The starting design is a 125-residue nanobody modelled against deoxyribose-phosphate aldolase from Streptococcus pneumoniae, with CDR1 and CDR3 making most of the contact.

Target sequence: MKLNKYIDHTLLKQDAKKKQIDSLLSEAREYGFASVCVNPTWVEHAKKGLEGTDVKVCTVVGFPLGATTSTVKAFETKEAIQNGADEIDMVINVGALKSGDLALVESDIRAVVEASGDKLVKVIIEACLLTDQEKVLACQLAQKAGADFVKTSTGFSTGGATIADVRLMRETVGPDMGVKAAGGARSYADALTFVEAGATRIGTSAGVAILKGELADGDY

Starting binder sequence: EVQLVESGGGVVQPGGSLRLSCAASGFTLGARTTYWYRQAAGIERELIAAIDNKGSTNYVDSVKGRFTISRDNSENTMYLQMNSLRAEDTGLYYCARIFRGPSPDSSSEDGYASWGQGTLVTVSS

In silico complex, binder last:
């Protein structure tokens, strides 16, 4: 199966250097990934480095904790898009969800969707922190708020994508929305298993190794 | 589940008026751009009107000045007011929302449309 357009080729380490970002961009051009996923400070640089290709620029908002205010998340979204982002990965307000404030969870997502214009929005639920009922609620609220994807994990918490979570998220949102598996896809076999479970994007730092059929080292 | 249900179609004489409704469930209409399409017999669906999240509207030339798209956020419903109807306006009318997530293999800058059942408009003497 050709997986190159399933991959968001990712470098989100806080200490990433410009030459590591440049290597990421070179790889994305060569393999034709769906996107690169970088921190907001790199968005403009990444957009320039991908000119002439169909590779998108993805960045993160309210990341990794989701615990900032909706106004700040909306501002981050607008600024990232002005700098060239094509896709936005936001983190939900997990504390609001745990506290039963579903209206805040929904309005927080909607603020980012509205700030994105018509750009693609993925909603990270941080599945490792949630019960199955909470995963279902978070996905339903993301759908109601107008998001394009639900995404399993930031890669910065205690767990990454699982097959069970990807299946549950796909079942919850139906056939029209995307599901992004992140945190744990290190081989072609891992990526294929997530796609078979219902993922339509894979967030990974191991995109090259996956396409070469090699096992990658690392956590993301 | 996202669903869009069109209503308000019917038979009308040339020069007449008709108002179509699109009731949405599973998402908030004001969150995303939503669209009206129409499909005449034997022809592919064509985009005719759009309203974005800020309420800005856009129309194709063939309907501009005759059709008005609007949205009632309190009812989660979009409308298409059609005036000065012509025989060539006959067709099945759909409202739609575009998704960009279902499959990379069918990727398009325009994305994937989620369709309703449509409502039939017939303009005849």
């Amino acid at each position: 199966m050709k997986l190159n357009k399933y991959i968001d080729h990712t470098l989100l380490k806080q200490d990433a250097k410009k030459k590591q970002i440049d290597s990421l961009l070179s790889e994305a051009r060569e393999y034709g990934f769906a996107s690169v996923c970088v921190n907001p400070t790199w968005v403009e640089h990444a957009k320039k480095g991908l000119e002439g290709t169909d590779v998108k620029v993805c960045t993160v908002v309210g990341f990794p904790l989701g615990a900032t205010t909706s106004t700040v998340k909306a501002f981050e979204t607008k600024e990232a898009i002005q700098n060239g982002a094509d896709e936005i990965d936001m983190v939900i307000n997990v504390g609001a969800l745990k506290s039963g404030d579903l209206a805040l969870v929904e309005s927080d997502i909607r603020a980012v969707v509205e700030a994105s214009g018509d750009k693609l929005v993925k909603v990270i639920i941080e599945a490792c922190l949630l019960t199955d009922q909470e995963k279902v609620l978070a996905c339903q609220l993301a759908q109601k708020a107008g998001a394009d994807f639900v995404k399993t994990s930031t890669g910065f918490s205690t767990g990454g994508a699982t097959i069970a979570d990807v299946r549950l998220m796909r079942e919850t949102v139906g056939p029209d929305m995307g599901v992004k598996a992140a945190g744990g896809a290190r081989s072609y076999a891992d990526a294929l298993t997530f796609v078979e479970a219902g993922a339509t994007r894979i967030g990974t730092s191991a995109g090259v190794a996956i396409l070469k059929g090699e096992l990658a080292d690392g956590d993301y | 589940e996202v669903q869009l249900v069109e209503s308000g179609g019917g038979v009308v004489q040339p020069g007449g008026s008709l108002r179509l409704s699109c009731a949405a469930s599973g998402f908030t209409l004001g969150a995303r751009t939503t669209y009206w399409y129409r499909q005449a017999a034997g022809i592919e669906r064509e985009l005719i009107a759009a309203i974005d999240n800020k309420g800005s509207t856009n129309y194709v030339d063939s309907v501009k000045g005759r059709f008005t798209i609007s949205r009632d956020n309190s009812e989660n419903t979009m409308y298409l007011q059609m005036n000065s109807l012509r025989a060539e306006d006959t067709g099945l009318y759909y409202c739609a929302r575009i998704f960009r997530g279902p499959s990379p293999d069918s990727s398009s800058e325009d994305g994937y449309a989620s369709w309703g059942q449509g409502t039939l408009v017939t303009v005849s003497s």

Numbering runs sequentially along each chain, not by an antibody scheme. The binder's CDR1 lies against the target helices bearing R110, V113 and K144 and the loops that follow them. CDR3 stretches across target D118, L120 and D176 toward T200 and Y6. All structures and binding effects described here come from computational prediction, not from experiment. Each trial edits the binder and is compared with the baseline, the best design so far.

Trial 1. Is R32V, in CDR1, predicted to be a neutral change for binding?

Result: No, it is strongly detrimental. The arginine rests against target V113 and G146, hydrogen-bonds to the backbone of G117, K119 and G146, and forms a salt bridge with D148. With valine, the binder cannot be placed reliably, probably because a short, nonpolar side chain offers neither the reach nor the charge.

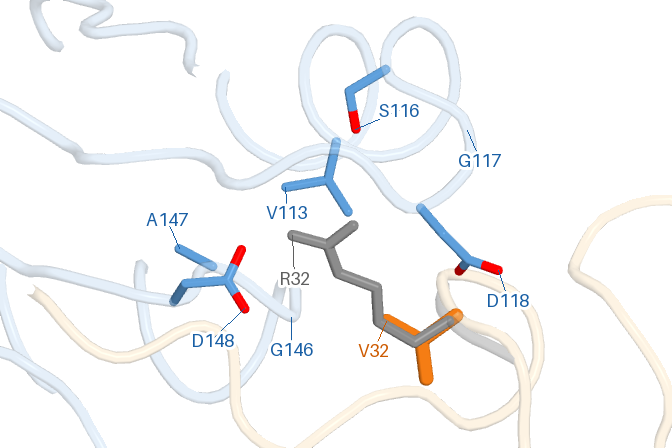
R32V laid onto the earlier design's pose near target V113, G117, G146 and D148, with the old side chain gray, the new one orange and target residues blue. These views use one predicted model apiece and draw its polar contacts as dashes; the text follows the consensus of the predictions, so the two can differ.

Trial 2. Is the binder predicted to bind better with R100L, in CDR3?

Result: No, far worse. Binder R100 hydrogen-bonds to the backbone of target D118 and lies against L120. A leucine side chain could supply nonpolar contact but no hydrogen bond, which may be why the variant's position on the target is uncertain. The starting design remains the baseline.

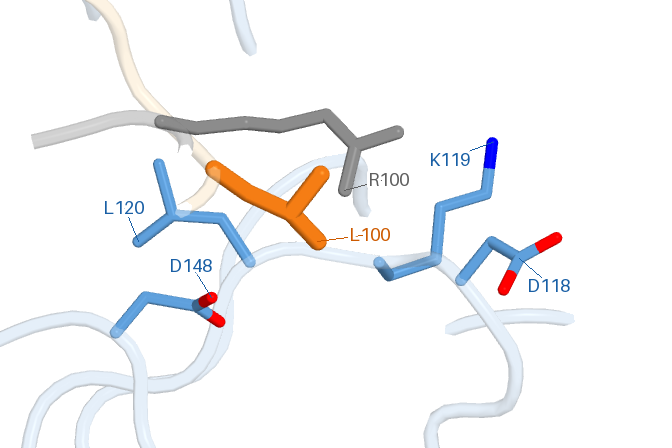
R100L with target D118, K119, L120 and D148.

Trial 3. Is the G26A variant, edited in CDR1, expected to bind worse?

Result: No, better. Glycine only grazes target Q143 and K144, whereas alanine makes a backbone-to-backbone hydrogen bond with K144. The added methyl group cannot make that bond itself, so it may help by restricting a flexible backbone to a suitable shape. G26A joins the baseline.

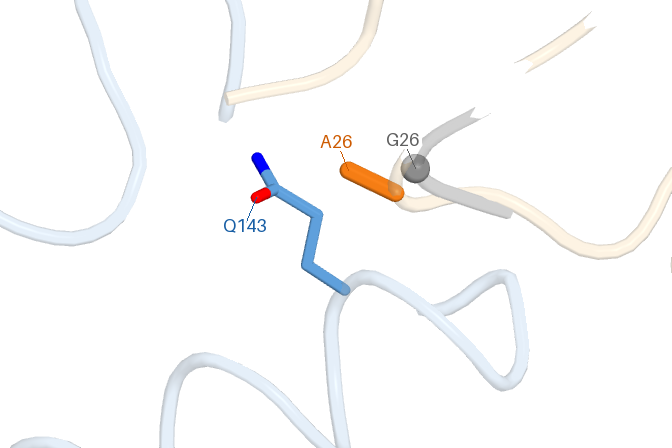
G26A beside target Q143.

Trial 4. Would one anticipate the R97N variant, edited in CDR3, to bind less well than the baseline?

Result: Yes, much weaker binding is predicted. Here binder R97 touches target G146, hydrogen-bonds to the backbone of G146 and A147, and pairs with the charge of D148. Asparagine is polar but shorter and uncharged, so it probably cannot span the same gap. No dependable binding arrangement emerges, and arginine stays.

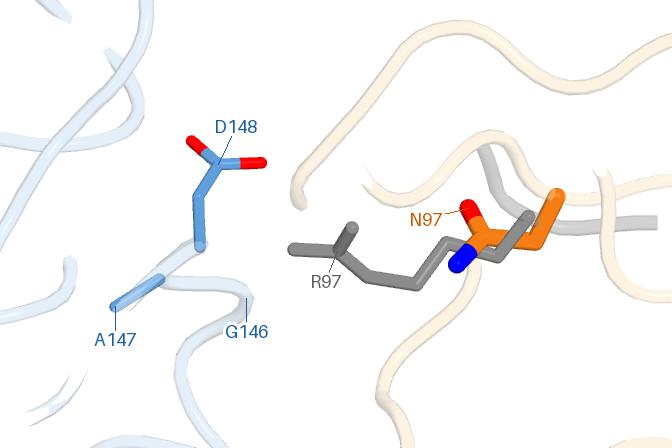
R97N with target G146, A147 and D148.

Trial 5. Is Y112F, in CDR3, neutral as far as predicted binding goes?

Result: Yes, about neutral. Tyrosine merely brushes target D176, and phenylalanine, which lacks its hydroxyl, has no consistent contact with the target. The hydroxyl seems to contribute little at this edge of the interface. The baseline keeps tyrosine.

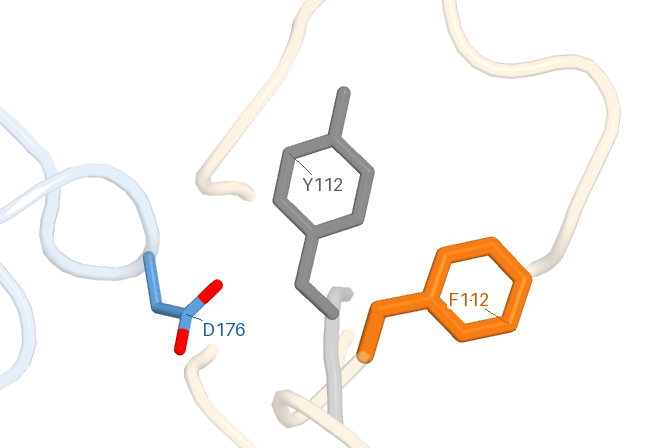
Y112F beside target D176.

Trial 6. Does modelled binding improve with R32F, in CDR1?

Result: No, it is far worse. In this baseline, arginine contacts target V113 and G146, hydrogen-bonds to S116 and the backbone of K119 and G146, and forms a salt bridge with D148. Phenylalanine leaves the binder without a convincing placement. Since both a small and a large nonpolar residue fare badly, the site appears to need polar chemistry that bulk cannot replace.

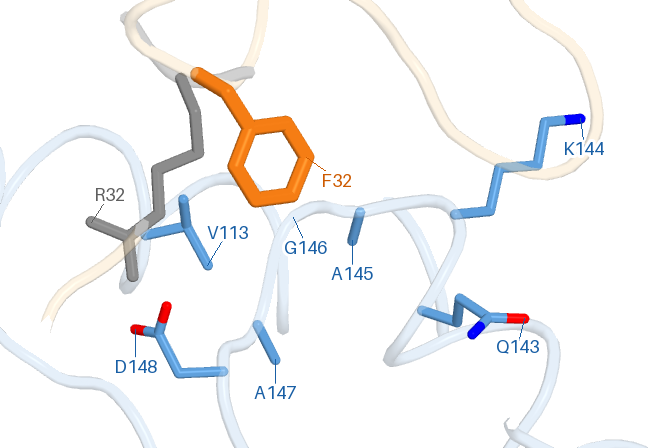
R32F laid onto the earlier design's pose near target V113, G146, A147 and D148.

Trial 7. Is the A31E variant, edited in CDR1, predicted to bind worse?

Result: Yes, far worse. Alanine sits against target R110, so glutamate might seem a natural charge partner, yet the variant has no trustworthy docked position. The larger, charged side chain may be hard to accommodate, or may be repelled by nearby target E114. Alanine stays.

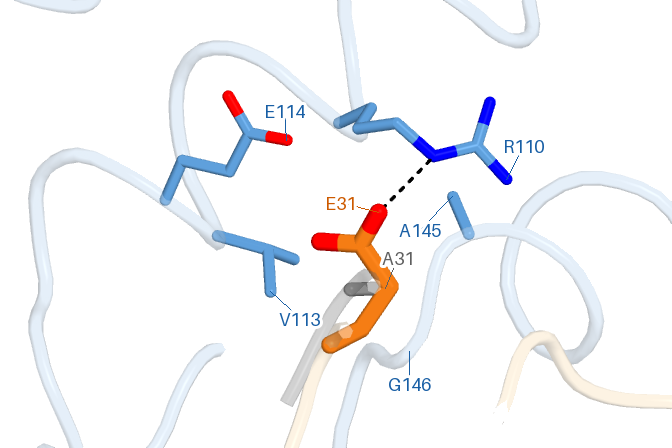
A31E with target R110, V113, E114, A145 and G146.

Trial 8. Would one anticipate R100L to weaken binding now that the baseline carries G26A?

Result: Yes, much weaker binding is predicted. This time the binder can be placed, with leucine against target K119, L120 and D148 and its backbone hydrogen-bonded to D148. However, arginine's bond to the target D118 backbone is gone, as is the bond from binder T33 to D118. The new packing apparently cannot make up for the lost polar contacts and charge.

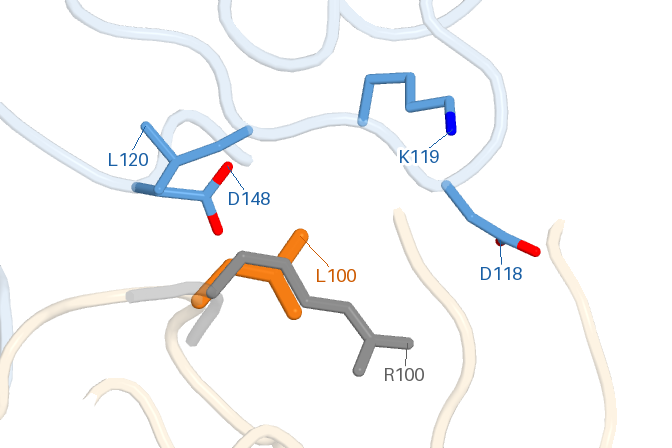
R100L among target D118, K119, L120 and D148.

Trial 9. Is F99V, in CDR3, a neutral change for computed binding?

Result: No, it is beneficial. Phenylalanine lies against target D176 and M177, while the smaller valine touches only D176. Binder R100 gains a hydrogen bond to the target K119 backbone, but binder R97 loses its packing against target G146 and its bonds to the G146 and A147 backbone. The loop may settle differently around valine, though these contacts do not clearly explain the gain. F99V is carried forward.

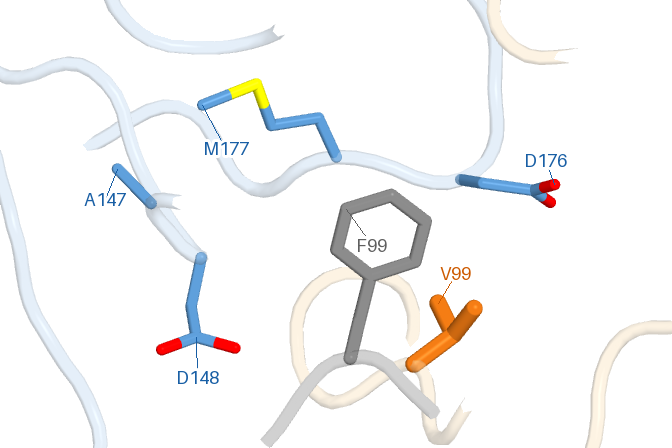
F99V with target A147, D148, D176 and M177.

Trial 10. Is the binder expected to bind better with G101N, in CDR3?

Result: No, worse. Glycine's backbone hydrogen bond to target T200 gives way to contact between asparagine and target L120. Binder R100 shifts its packing from target L120 to D118, binder P102 leaves target D176, and binder T33 loses its bond to target D118. New contacts form from binder R32 to the target G117 backbone and from binder D105 to target M1. The spread of changes suggests that glycine permits a loop shape that asparagine disturbs.

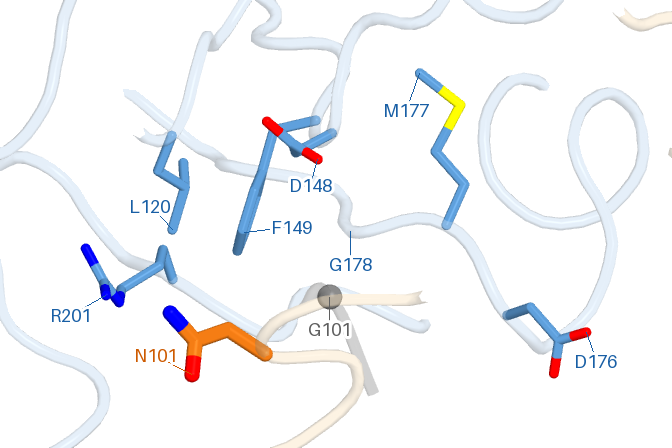
G101N with target L120, D148, F149, D176 and M177.

Trial 11. Is the A31I variant, edited in CDR1, going to bind worse in the prediction?

Result: Yes, worse. Alanine now only skims target V113, A145 and G146, while isoleucine presses against R110, V113 and A145. Binder S114 gains a hydrogen bond to target D176, but binder R32 loses one to target S116. Together with A31E, this suggests that position 31 is best kept small, perhaps to leave the neighbouring arginine undisturbed.

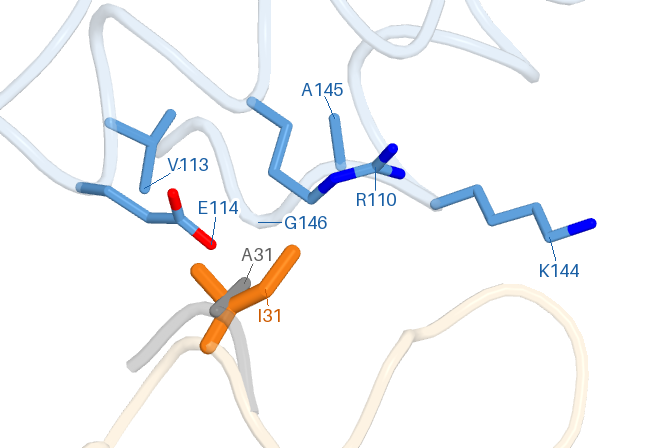
A31I with target R110, V113, A145 and G146.

Trial 12. Would one anticipate the R32K variant, edited in CDR1, to bind less well than the baseline?

Result: Yes, far weaker binding is predicted. Lysine keeps the salt bridge with target D148 and the bond to the K119 backbone, but gives up the V113 packing and the bonds to S116 and the G146 backbone. Binder R100 also loses its bond to the target K119 backbone. Positive charge alone seems insufficient: arginine's broad guanidinium group can bridge partners that lysine's amine does not.

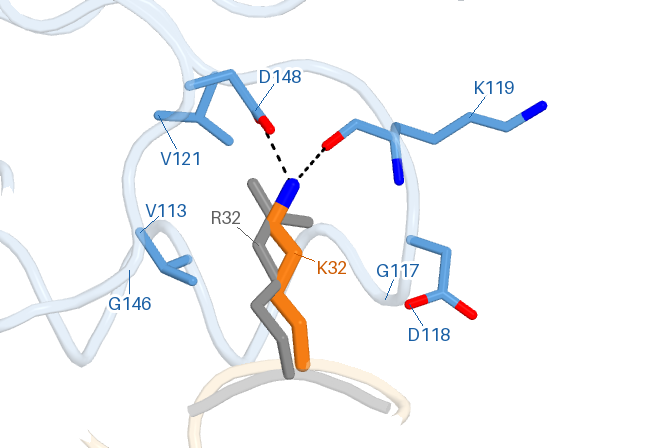
R32K with target V113, K119, G146 and D148.

Trial 13. Is P102K, in CDR3, predicted to be neutral for binding?

Result: No, it is beneficial. Proline rests against target D176, and lysine keeps that contact while adding a salt bridge to the same residue. The charge pairing plausibly outweighs the loss of the hydrogen bond from binder R100 to the target K119 backbone. P102K joins G26A+F99V in the baseline.

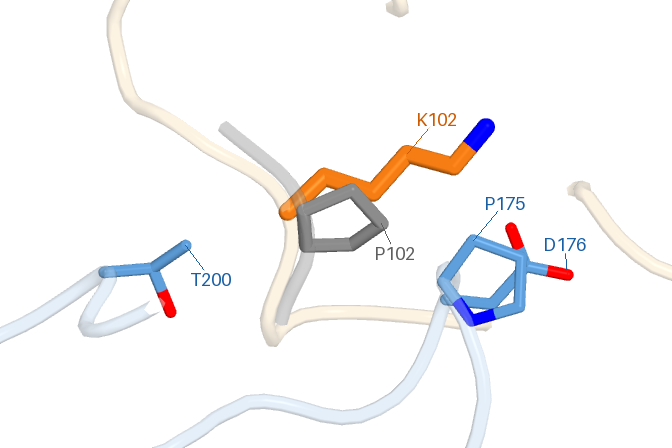
P102K with target P175, D176 and T200.

Trial 14. Does the binder have better computed binding with K102W, in CDR3?

Result: No, worse. Tryptophan forfeits both the packing and the salt bridge with target D176, making only glancing contact with T200. Binder R100 also comes away from target L120, and binder S103 loses its hydrogen bond to target Y6. A flexible positive side chain seems to suit this acidic spot better than a bulky aromatic one, and lysine stays.

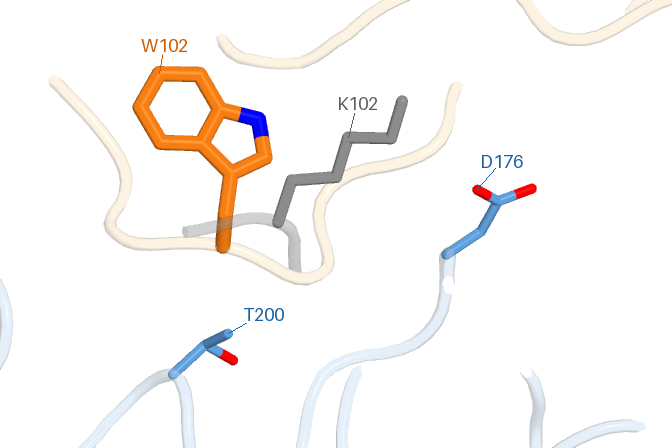
K102W with target D176 and T200.

Trial 15. Is the A26G variant, which restores the original CDR1 residue, expected to bind worse?

Result: Yes, worse. In this setting, alanine and glycine both make only faint contact with target Q143 and K144. With glycine, binder F27 loses its packing against target G146, although binder N53 gains a bond to the target E114 backbone and binder D105 meets target Y6. Direct contacts at position 26 do not explain the difference, which again hints at an effect on loop shape. Alanine is kept.

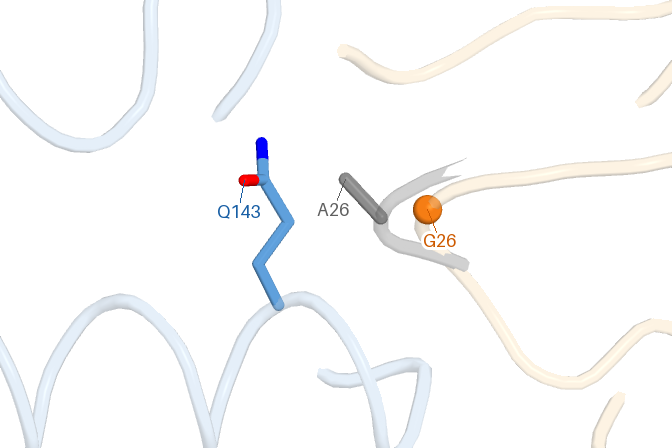
A26G beside target Q143.

The best design overall is G26A+F99V+P102K. It is predicted to bind far better than the starting design, and its interface is modelled with confidence.

Final binder sequence: EVQLVESGGGVVQPGGSLRLSCAASAFTLGARTTYWYRQAAGIERELIAAIDNKGSTNYVDSVKGRFTISRDNSENTMYLQMNSLRAEDTGLYYCARIVRGKSPDSSSEDGYASWGQGTLVTVSS

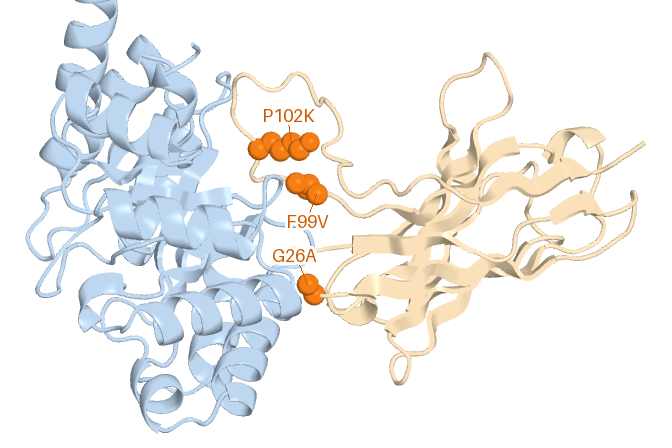
The whole final complex, with the target pale blue, the binder pale orange and the side chains changed by G26A+F99V+P102K as orange spheres.

Against this target, the predictions favor arginines that meet target D148 and the exposed backbone nearby. In the final design, binder R32 lies against target V113 and bonds to the K119 and G146 backbone, while binder R100 lies against target L120 and bonds to the D118 backbone. Both form salt bridges with D148. Arginine is also strongly preferred to asparagine at binder position 97, although that comparison precedes F99V and R97 is not among the final contacts.

Beside target D176, the predictions favor a positive lysine at binder position 102 and a compact valine at 99, with glycine at 101 keeping its backbone bond to target T200. In CDR1 they favor alanine at both 26 and 31. The binder changes to avoid are nonpolar replacements for R32 or R100, even the conservative lysine at 32, larger or acidic side chains at 31, asparagine at 101, tryptophan at 102 and a return to glycine at 26.